# Editing a nanobody against a topology modulation protein

The target is a topology modulation protein from Bacilli, possibly just one domain of it.

Target sequence: MRKIILIGSGGSGKSTLARAMGKKLGYPVDHLDTLLWRPNWEAVSREEQRQIQHMLTSRDTWIIDGNYGGTLDLRIKAADTIIFLDLPRTICLYRALKRTWRYRKTGRPDMAADCPEKLSFDFLKWIWRFPIDKRPSILSTLKATSDKQIIHLTSRRAVKQFLQSLPEA

Starting nanobody (VHH, 119 residues): QVQLQESGGGLVQSGGSLRLSCAASRNISSLNLMGWYRQAPGNQRELVASILRSGLEVYVDSVKGRFTISRDIAENTVYLQMNSLNPEDTAVYYCKGLLTVLFSPFLYWGKGTQVTVSS

Folding the sequences together gives this model.
């Protein structure tokens, strides 16, 4: 595996896994969910999204973490390996809430007048609805993908065992 | 809140060079992306170049080889070096910043700086 995408719900630990894999394999890691937010609020233009992904996927080795559905097909086409972190939504929600709690402790309201509390609710709702709104189409896409290595991880234990199985770079 | 201030625009002859600067009001290393867009009269605002937090540089095809984006983290400034300018590069150039906190994007634009390339 040389060209790897990670997909999964927010709170699934895919960013953590991506960084750990990058360290073990010696591959560059990029986290697209911080750049390619929802298309109905274009923080990054469609041309910019396309150019970023083109540059990232043109490298010899890479790990890309991100679900951004409008361009997922481009990443699948370029990848040789797809890793689906398919953890239960309750675990994903708990981990996301824990991370939100830690952010509030470090970015206290007296230091940040524009705290994004309302926007984080939409993210938590997205996590809860992921098994309904996103997971079925992901599974269908993975079933239709015959020329890629598919790694489907459904538990924290499976994630740990998979990471331990990787060669050191 | 991030405030962005462009400078370095002006009038230049075809084939000339300009260097645009975008000073940020806070540490640019915390931004997920910074970049340059341009808008000619009657046209939509279009991407010119971007630089990711990782340092990866992105260019549209029409400026590749002529324009270079760079940053100076110590000065909280992003630069666009524009060489081999032609009249089609005439536009208002805008600095853009993107900060994502808990998957909530905060997008910041400068006021723009005019670049005019005479034939």
């Amino acid at each position: 595996m040389r060209k790897i995408i990670l997909i999964g719900s927010g709170g699934s630990g895919k960013s953590t896994l991506a960084r750990a894999m990058g360290k073990k394999l010696g591959y560059p890691v990029d986290h697209l969910d911080t750049l390619l937010w929802r298309p109905n609020w274009e923080a990054v233009s469609r041309e910019e999204q396309r150019q970023i992904q083109h540059m990232l996927t043109s490298r010899d080795t890479w790990i890309i973490d991100g679900n951004y559905g409008g361009t997922l097909d481009l990443r699948i086409k370029a990848a040789d390996t797809i890793i689906f972190l398919d953890l239960p939504r309750t675990i994903c929600l708990y981990r996301a809430l824990k991370r939100t709690w830690r952010y509030r402790k470090t970015g206290r309201p007296d230091m940040a007048a524009d705290c994004p509390e309302k926007l984080s609710f939409d993210f938590l709702k997205w996590i809860w609805r992921f098994p309904i709104d996103k997971r079925p189409s992901i599974l269908s896409t993975l079933k239709a993908t015959s020329d890629k290595q598919i790694i489907h991880l459904t538990s924290r234990r499976a994630v740990k065992q998979f990471l331990q199985s990787l060669p050191e770079a | 809140q991030v405030q962005l201030q462009e400078s370095g625009g002006g009038l230049v002859q075809s084939g000339g060079s300009l260097r645009l600067s975008c000073a940020a009001s806070r540490n640019i290393s915390s931004l997920n992306l910074m970049g340059w867009y341009r808008q000619a009269p009657g046209n939509q605002r279009e991407l010119v170049a971007s630089i990711l937090r990782s340092g990866l540089e992105v260019y549209v095809d029409s400026v590749k080889g002529r324009f270079t984006i760079s940053r100076d983290i110590a000065e909280n400034t992003v630069y666009l070096q524009m060489n081999s300018l032609n009249p089609e590069d005439t536009a208002v150039y805008y600095c853009k910043g993107l900060l994502t906190v808990l998957f909530s994007p905060f997008l910041y634009w400068g006021k723009g700086t005019q670049v005019t390339v005479s034939s």

Numbering is sequential along each chain and follows no antibody scheme. The site includes a helix carrying the acidic E48 and the hydrophobic I52, M55 and L56, plus the preceding loop around T34 and W37. All structures here are predicted, and every change in binding is a model's assessment of them, with nothing measured.

## CDR3 and CDR2 around the target helix

Round 1 tries L99K in CDR3, where the leucine has no lasting contact with the target. Computed binding is about the same, and the starting design stays. Lysine finds no steady partner either, which probably explains the indifference.

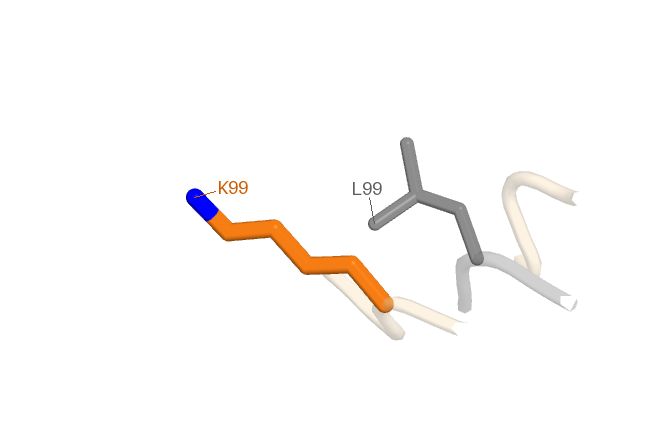
L99K, with no target residue near enough to draw; close-ups show the old side chain in gray, the new in orange and target residues in blue. Each close-up shows one of several predicted models, with close polar atoms joined by dashes; the text follows the consensus of the predictions, so the two can differ.

Round 2 makes L56V in CDR2, shortening a leucine that rests against target M55 and L56. Computed binding goes up, and the edit is carried forward. Valine keeps the contact with target L56, which binder L52 now reaches too, while binder F103 trades target D33 for R99. The smaller side chain may let CDR2 settle closer to the helix.

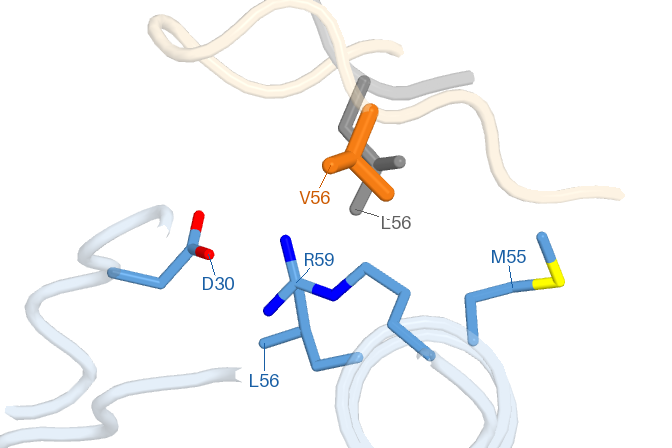
L56V beside target D30, M55, L56 and R59.

In round 3 the edit is K96R. This CDR3 lysine forms a salt bridge with target E48 and a hydrogen bond to the backbone of target A43. The calculation favors arginine, so L56V/K96R becomes the best design so far. The salt bridge persists, the A43 bond goes, and binder L33 gains target I52. Arginine's broad guanidinium group may meet the carboxylate at a better angle.

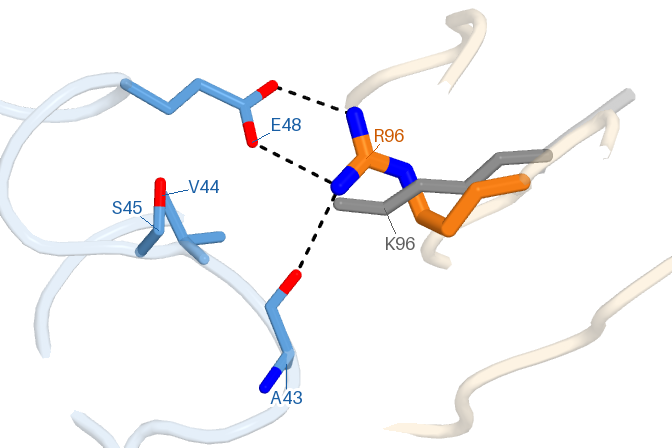
K96R with target A43, V44, S45 and E48.

Round 4 tests R96Y, replacing the arginine paired with target E48. The variant is far less likely to bind, by the model, and is dropped. No reliable placement emerges for it, but losing the positive charge opposite E48 is a plausible cause.

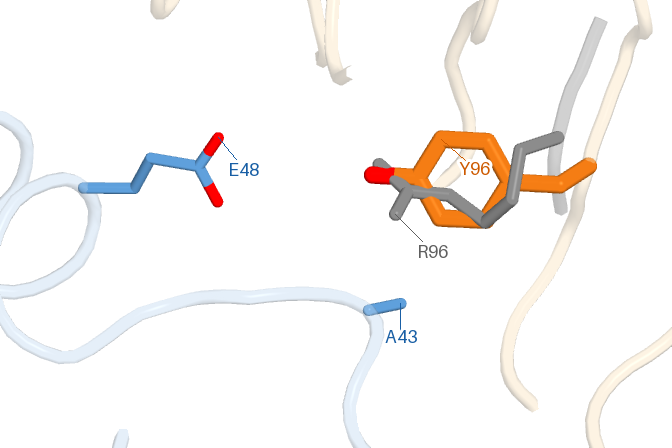
R96Y with target A43 and E48.

Round 5 brings L107D to a CDR3 leucine lying against target A43. This is predicted to weaken binding, so leucine stays. Aspartate holds no steady contact, and binder Y37 loses its hydrogen bond to target S45. A carboxylate is probably a poor partner for alanine's methyl group.

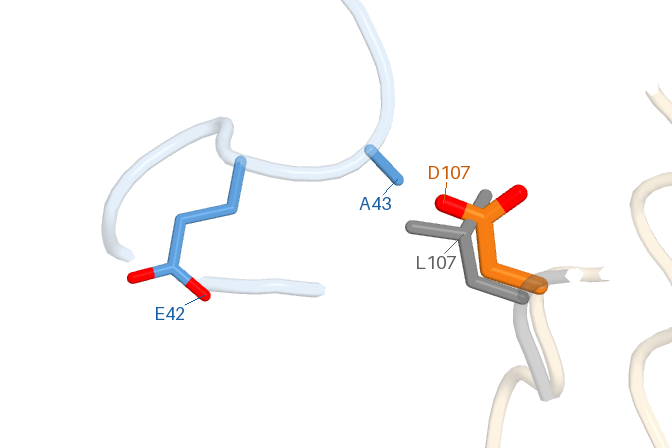
L107D near target E42 and A43.

Round 6 returns to the partner of target E48 with R96I. Computed binding drops sharply, and arginine is retained. The model again cannot place the binder with confidence. Since lysine and arginine both serve here while two quite different neutral residues do not, charge looks like the requirement.

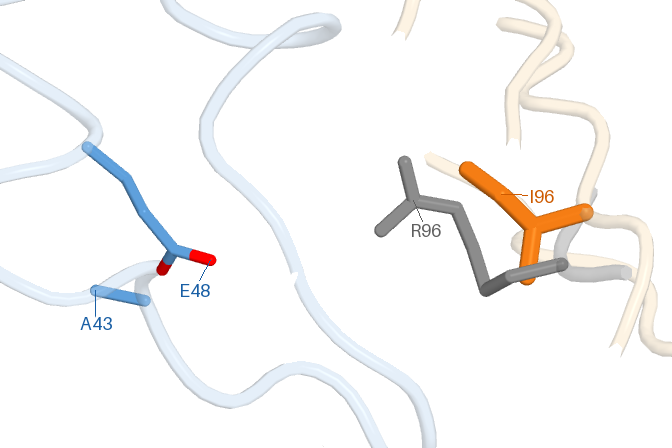
R96I with target A43 and E48.

## The CDR3 tip

Round 7 introduces L102P, at a leucine touching target T100 and Y103. The edit is predicted to stabilize the complex, making L56V/K96R/L102P the best design so far. The binder shifts, and proline sits against target T34, W37 and F123. Binder R53 gains a salt bridge to target D33 and binder L33 reaches target V44, though binder L98 leaves target L35. Proline restricts the backbone and stacks well on aromatic rings. Either property could help, although the wider rearrangement makes the cause hard to isolate.

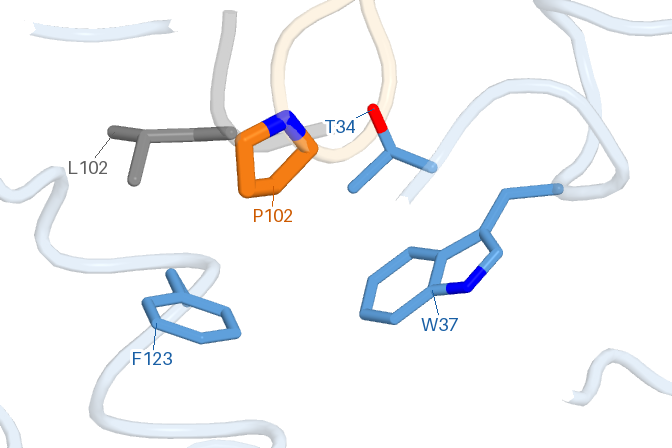
L102P with target T34, W37 and F123, the old binder laid onto the new pose.

## CDR2 and the hydrophobic helix face

Round 8 tries L52F, enlarging a CDR2 leucine that nestles against target I52 and L56. The calculation strongly disfavors it, and it is discarded. There is no trustworthy bound arrangement to inspect, but a rigid ring may not fit where leucine does.

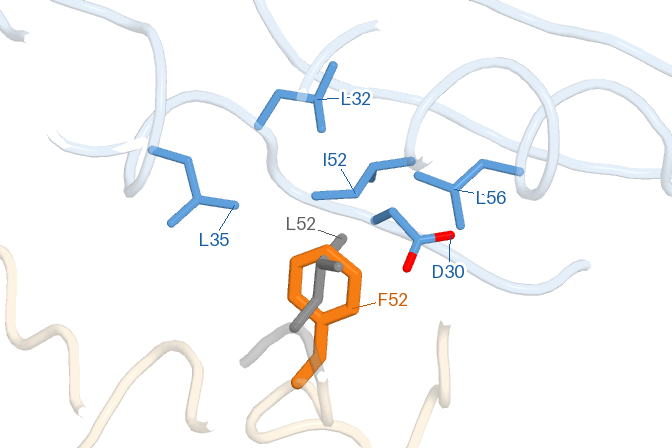
L52F among target D30, L32, L35, I52 and L56.

Round 9 puts L52W at the same contact with target I52 and L56. Computed binding falls a long way, so leucine remains. This complex is also too uncertain to interpret. Both aromatics are hydrophobic, which suggests that the limit here is size or shape.

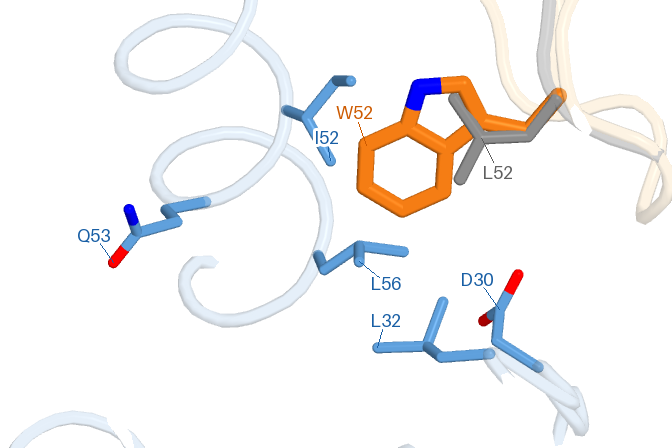
L52W laid onto the earlier design's pose, with target D30, L32, I52, Q53 and L56.

In round 10, V56S replaces a valine that now touches target M55 and L56. Predicted binding hardly moves, and valine is kept. Serine still touches M55 and hydrogen bonds to target D30 and R59. The position seems to lie on the rim of the hydrophobic patch, where polar bonds can make up for lost packing.

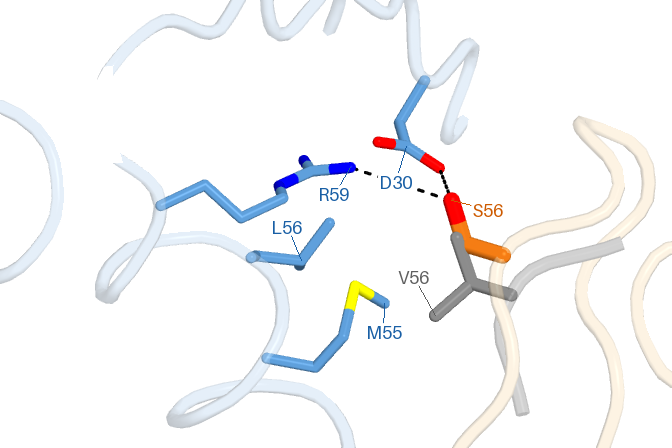
V56S beside target D30, M55, L56 and R59.

## CDR3 along the target's W37 loop

Round 11 makes F103L. In the best design so far, this phenylalanine lies against target W37, D122 and W126. The edit is predicted to destabilize the complex and is left out. Leucine keeps W37 and D122 and picks up target P39, but loses W126. It probably lacks the flat surface needed to span the tryptophans.

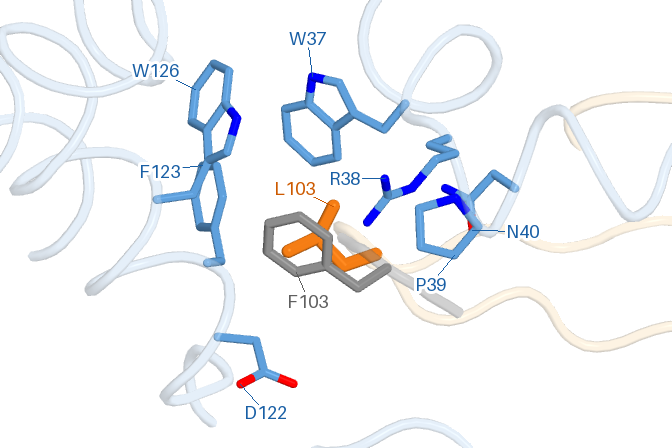
F103L with target W37, P39, D122, W126 and their neighbors.

Round 12 tests V101Y, where valine touches target C115 and hydrogen bonds through its backbone to target N40. Computed binding goes down, so valine stays. Tyrosine retains C115, but the N40 bond disappears, as does the backbone bond from binder T100 to target T34. Making room for the ring may pull CDR3 out of register.

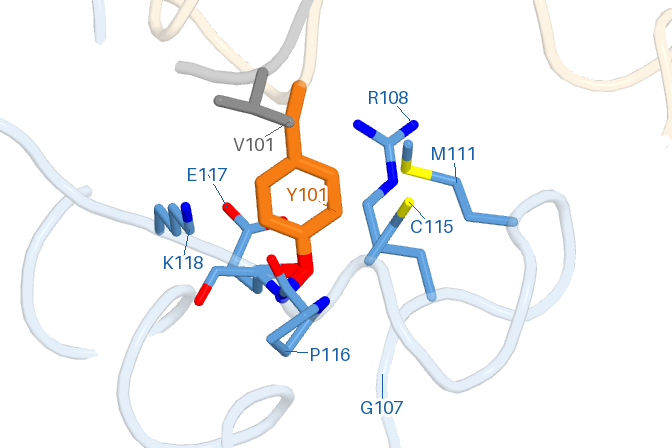
V101Y near target M111, C115, P116 and K118, the old binder laid onto the new pose.

Round 13 applies S104F to a serine whose backbone also bonds to target N40. By the model, this variant is less likely to bind, and it is set aside. The binder moves, phenylalanine meets target L119 with the N40 bond gone, and binder V101 and P102 pick up target Y103. The new hydrophobic contacts apparently do not repay the disruption.

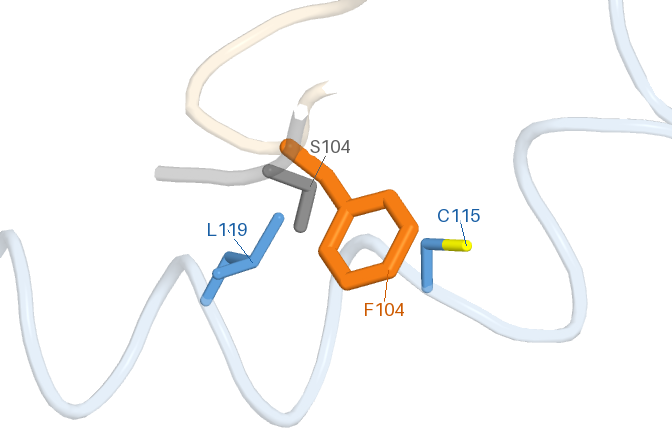
S104F with target C115 and L119, the old binder laid onto the new pose.

Round 14, F103Y, adds a hydroxyl to the ring that contacts target W37, D122 and W126. The calculation disfavors it, and phenylalanine stays. In a shifted complex, the tyrosine lies against target L119 and F123 instead. The original spot may offer the hydroxyl neither room nor a suitable partner.

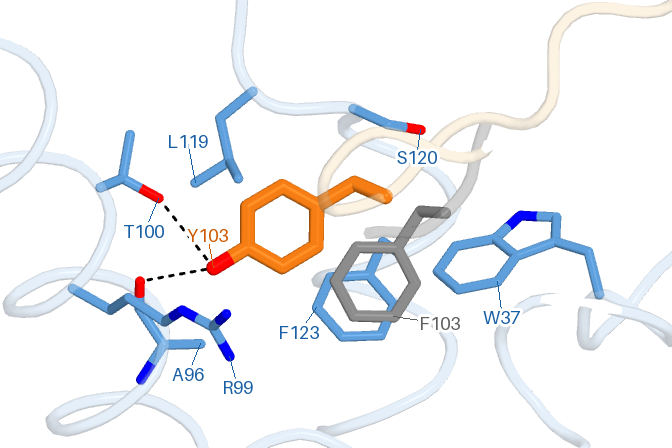
F103Y with target W37, L119, F123 and their neighbors, the old binder laid onto the new pose.

Round 15 tries V101I at the valine that meets target N40 and C115. Computed binding is essentially level, and the edit is not adopted. Isoleucine preserves the backbone bond to N40 while exchanging C115 for target L119. Compared with tyrosine, a compact beta-branched residue seems better able to maintain the loop's shape.

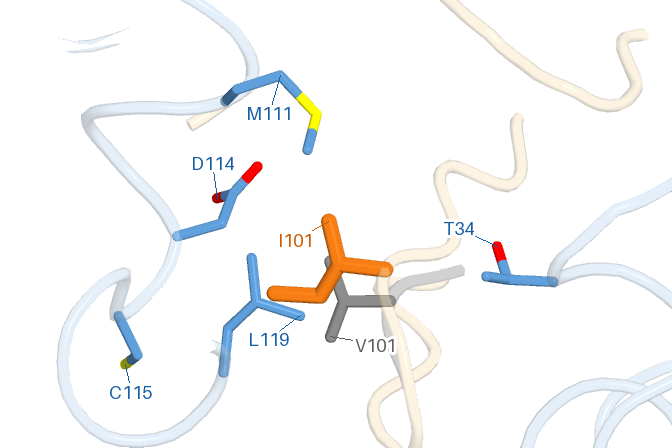
V101I among target T34, M111, D114, C115 and L119.

Round 16 makes S104N, again at the serine whose backbone bonds to target N40. It is predicted to weaken binding, so serine is retained. The binder shifts, and asparagine loses that bond and only grazes target R38, K118 and S120. With both a polar and an aromatic replacement disfavored, serine's small size may be what matters.

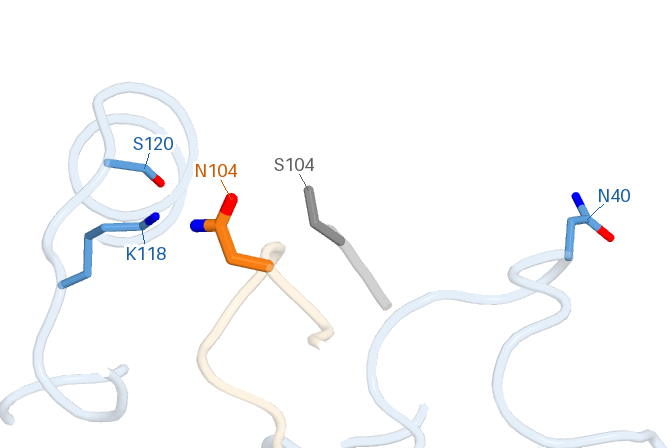
S104N near target N40, K118 and S120.

In round 17, F103H changes the ring seated against target W37, D122 and W126. Computed binding goes down steeply, and the edit is rejected. Histidine touches target W37 and F123 in a displaced complex, and binder T100 loses its contact with target N40 and its backbone bond to target T34. A smaller, more polar ring probably suits this aromatic patch poorly. Every replacement tried here gives up W126.

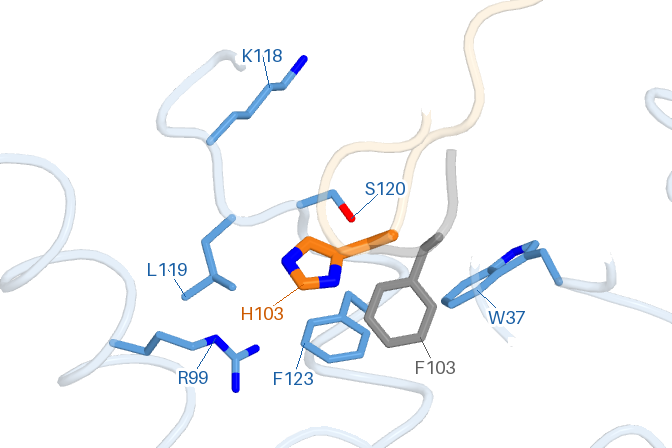
F103H with target W37, F123 and their neighbors, the old binder laid onto the new pose.

## CDR2 opposite target D33

Round 18 reverses a charge with R53E, at the arginine that forms a salt bridge with target D33. The calculation shows little difference, and arginine stays. Glutamate merely brushes target H31, so the bridge appears to contribute little, perhaps because water competes for both charges. It also vanishes in several disfavored CDR3 variants, and this result suggests that its loss is not their main problem.

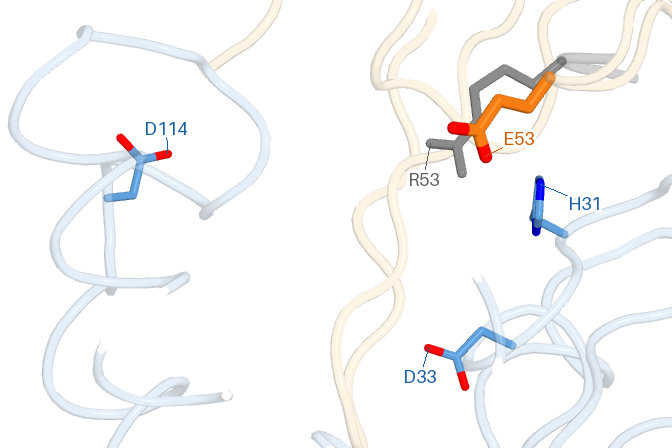
R53E near target H31, D33 and D114.

## The whole interface

The best design overall is L56V/K96R/L102P. It is predicted to bind far better than the start, with moderate confidence in the modelled interface.

Final sequence: QVQLQESGGGLVQSGGSLRLSCAASRNISSLNLMGWYRQAPGNQRELVASILRSGVEVYVDSVKGRFTISRDIAENTVYLQMNSLNPEDTAVYYCRGLLTVPFSPFLYWGKGTQVTVSS

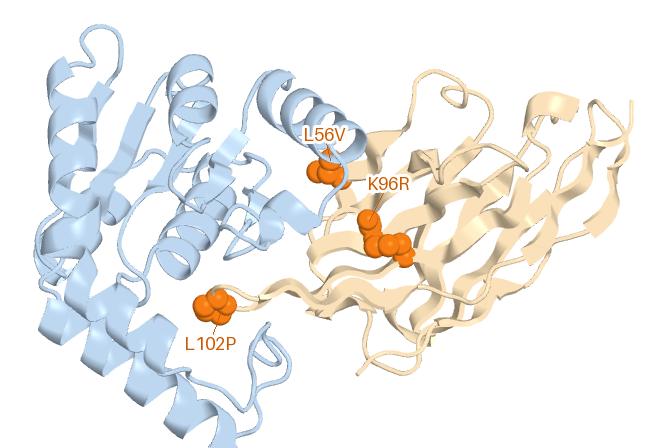
The final complex, with the target in pale blue, the binder in pale orange and the side chains changed by L56V/K96R/L102P as orange spheres.

The predictions favor a positive charge at binder position 96, preferably arginine, facing target E48, which also accepts hydrogen bonds from binder Y37 and S50. On the helix's hydrophobic face they favor leucine at binder position 52 and a small residue, valine or serine, at 56. In CDR3 they favor proline at 102 and phenylalanine at 103 against the target's W37, F123 and W126, flanked by valine or isoleucine at 101 and serine at 104, whose backbones bond to target N40.

By the same predictions, the binder should avoid neutral residues at 96, aromatics at 52, tyrosine at 101, leucine or polar rings at 103, larger side chains at 104 and aspartate at 107. Charge changes at 53 and 99 make little computed difference, though 99 is tested only in the starting design.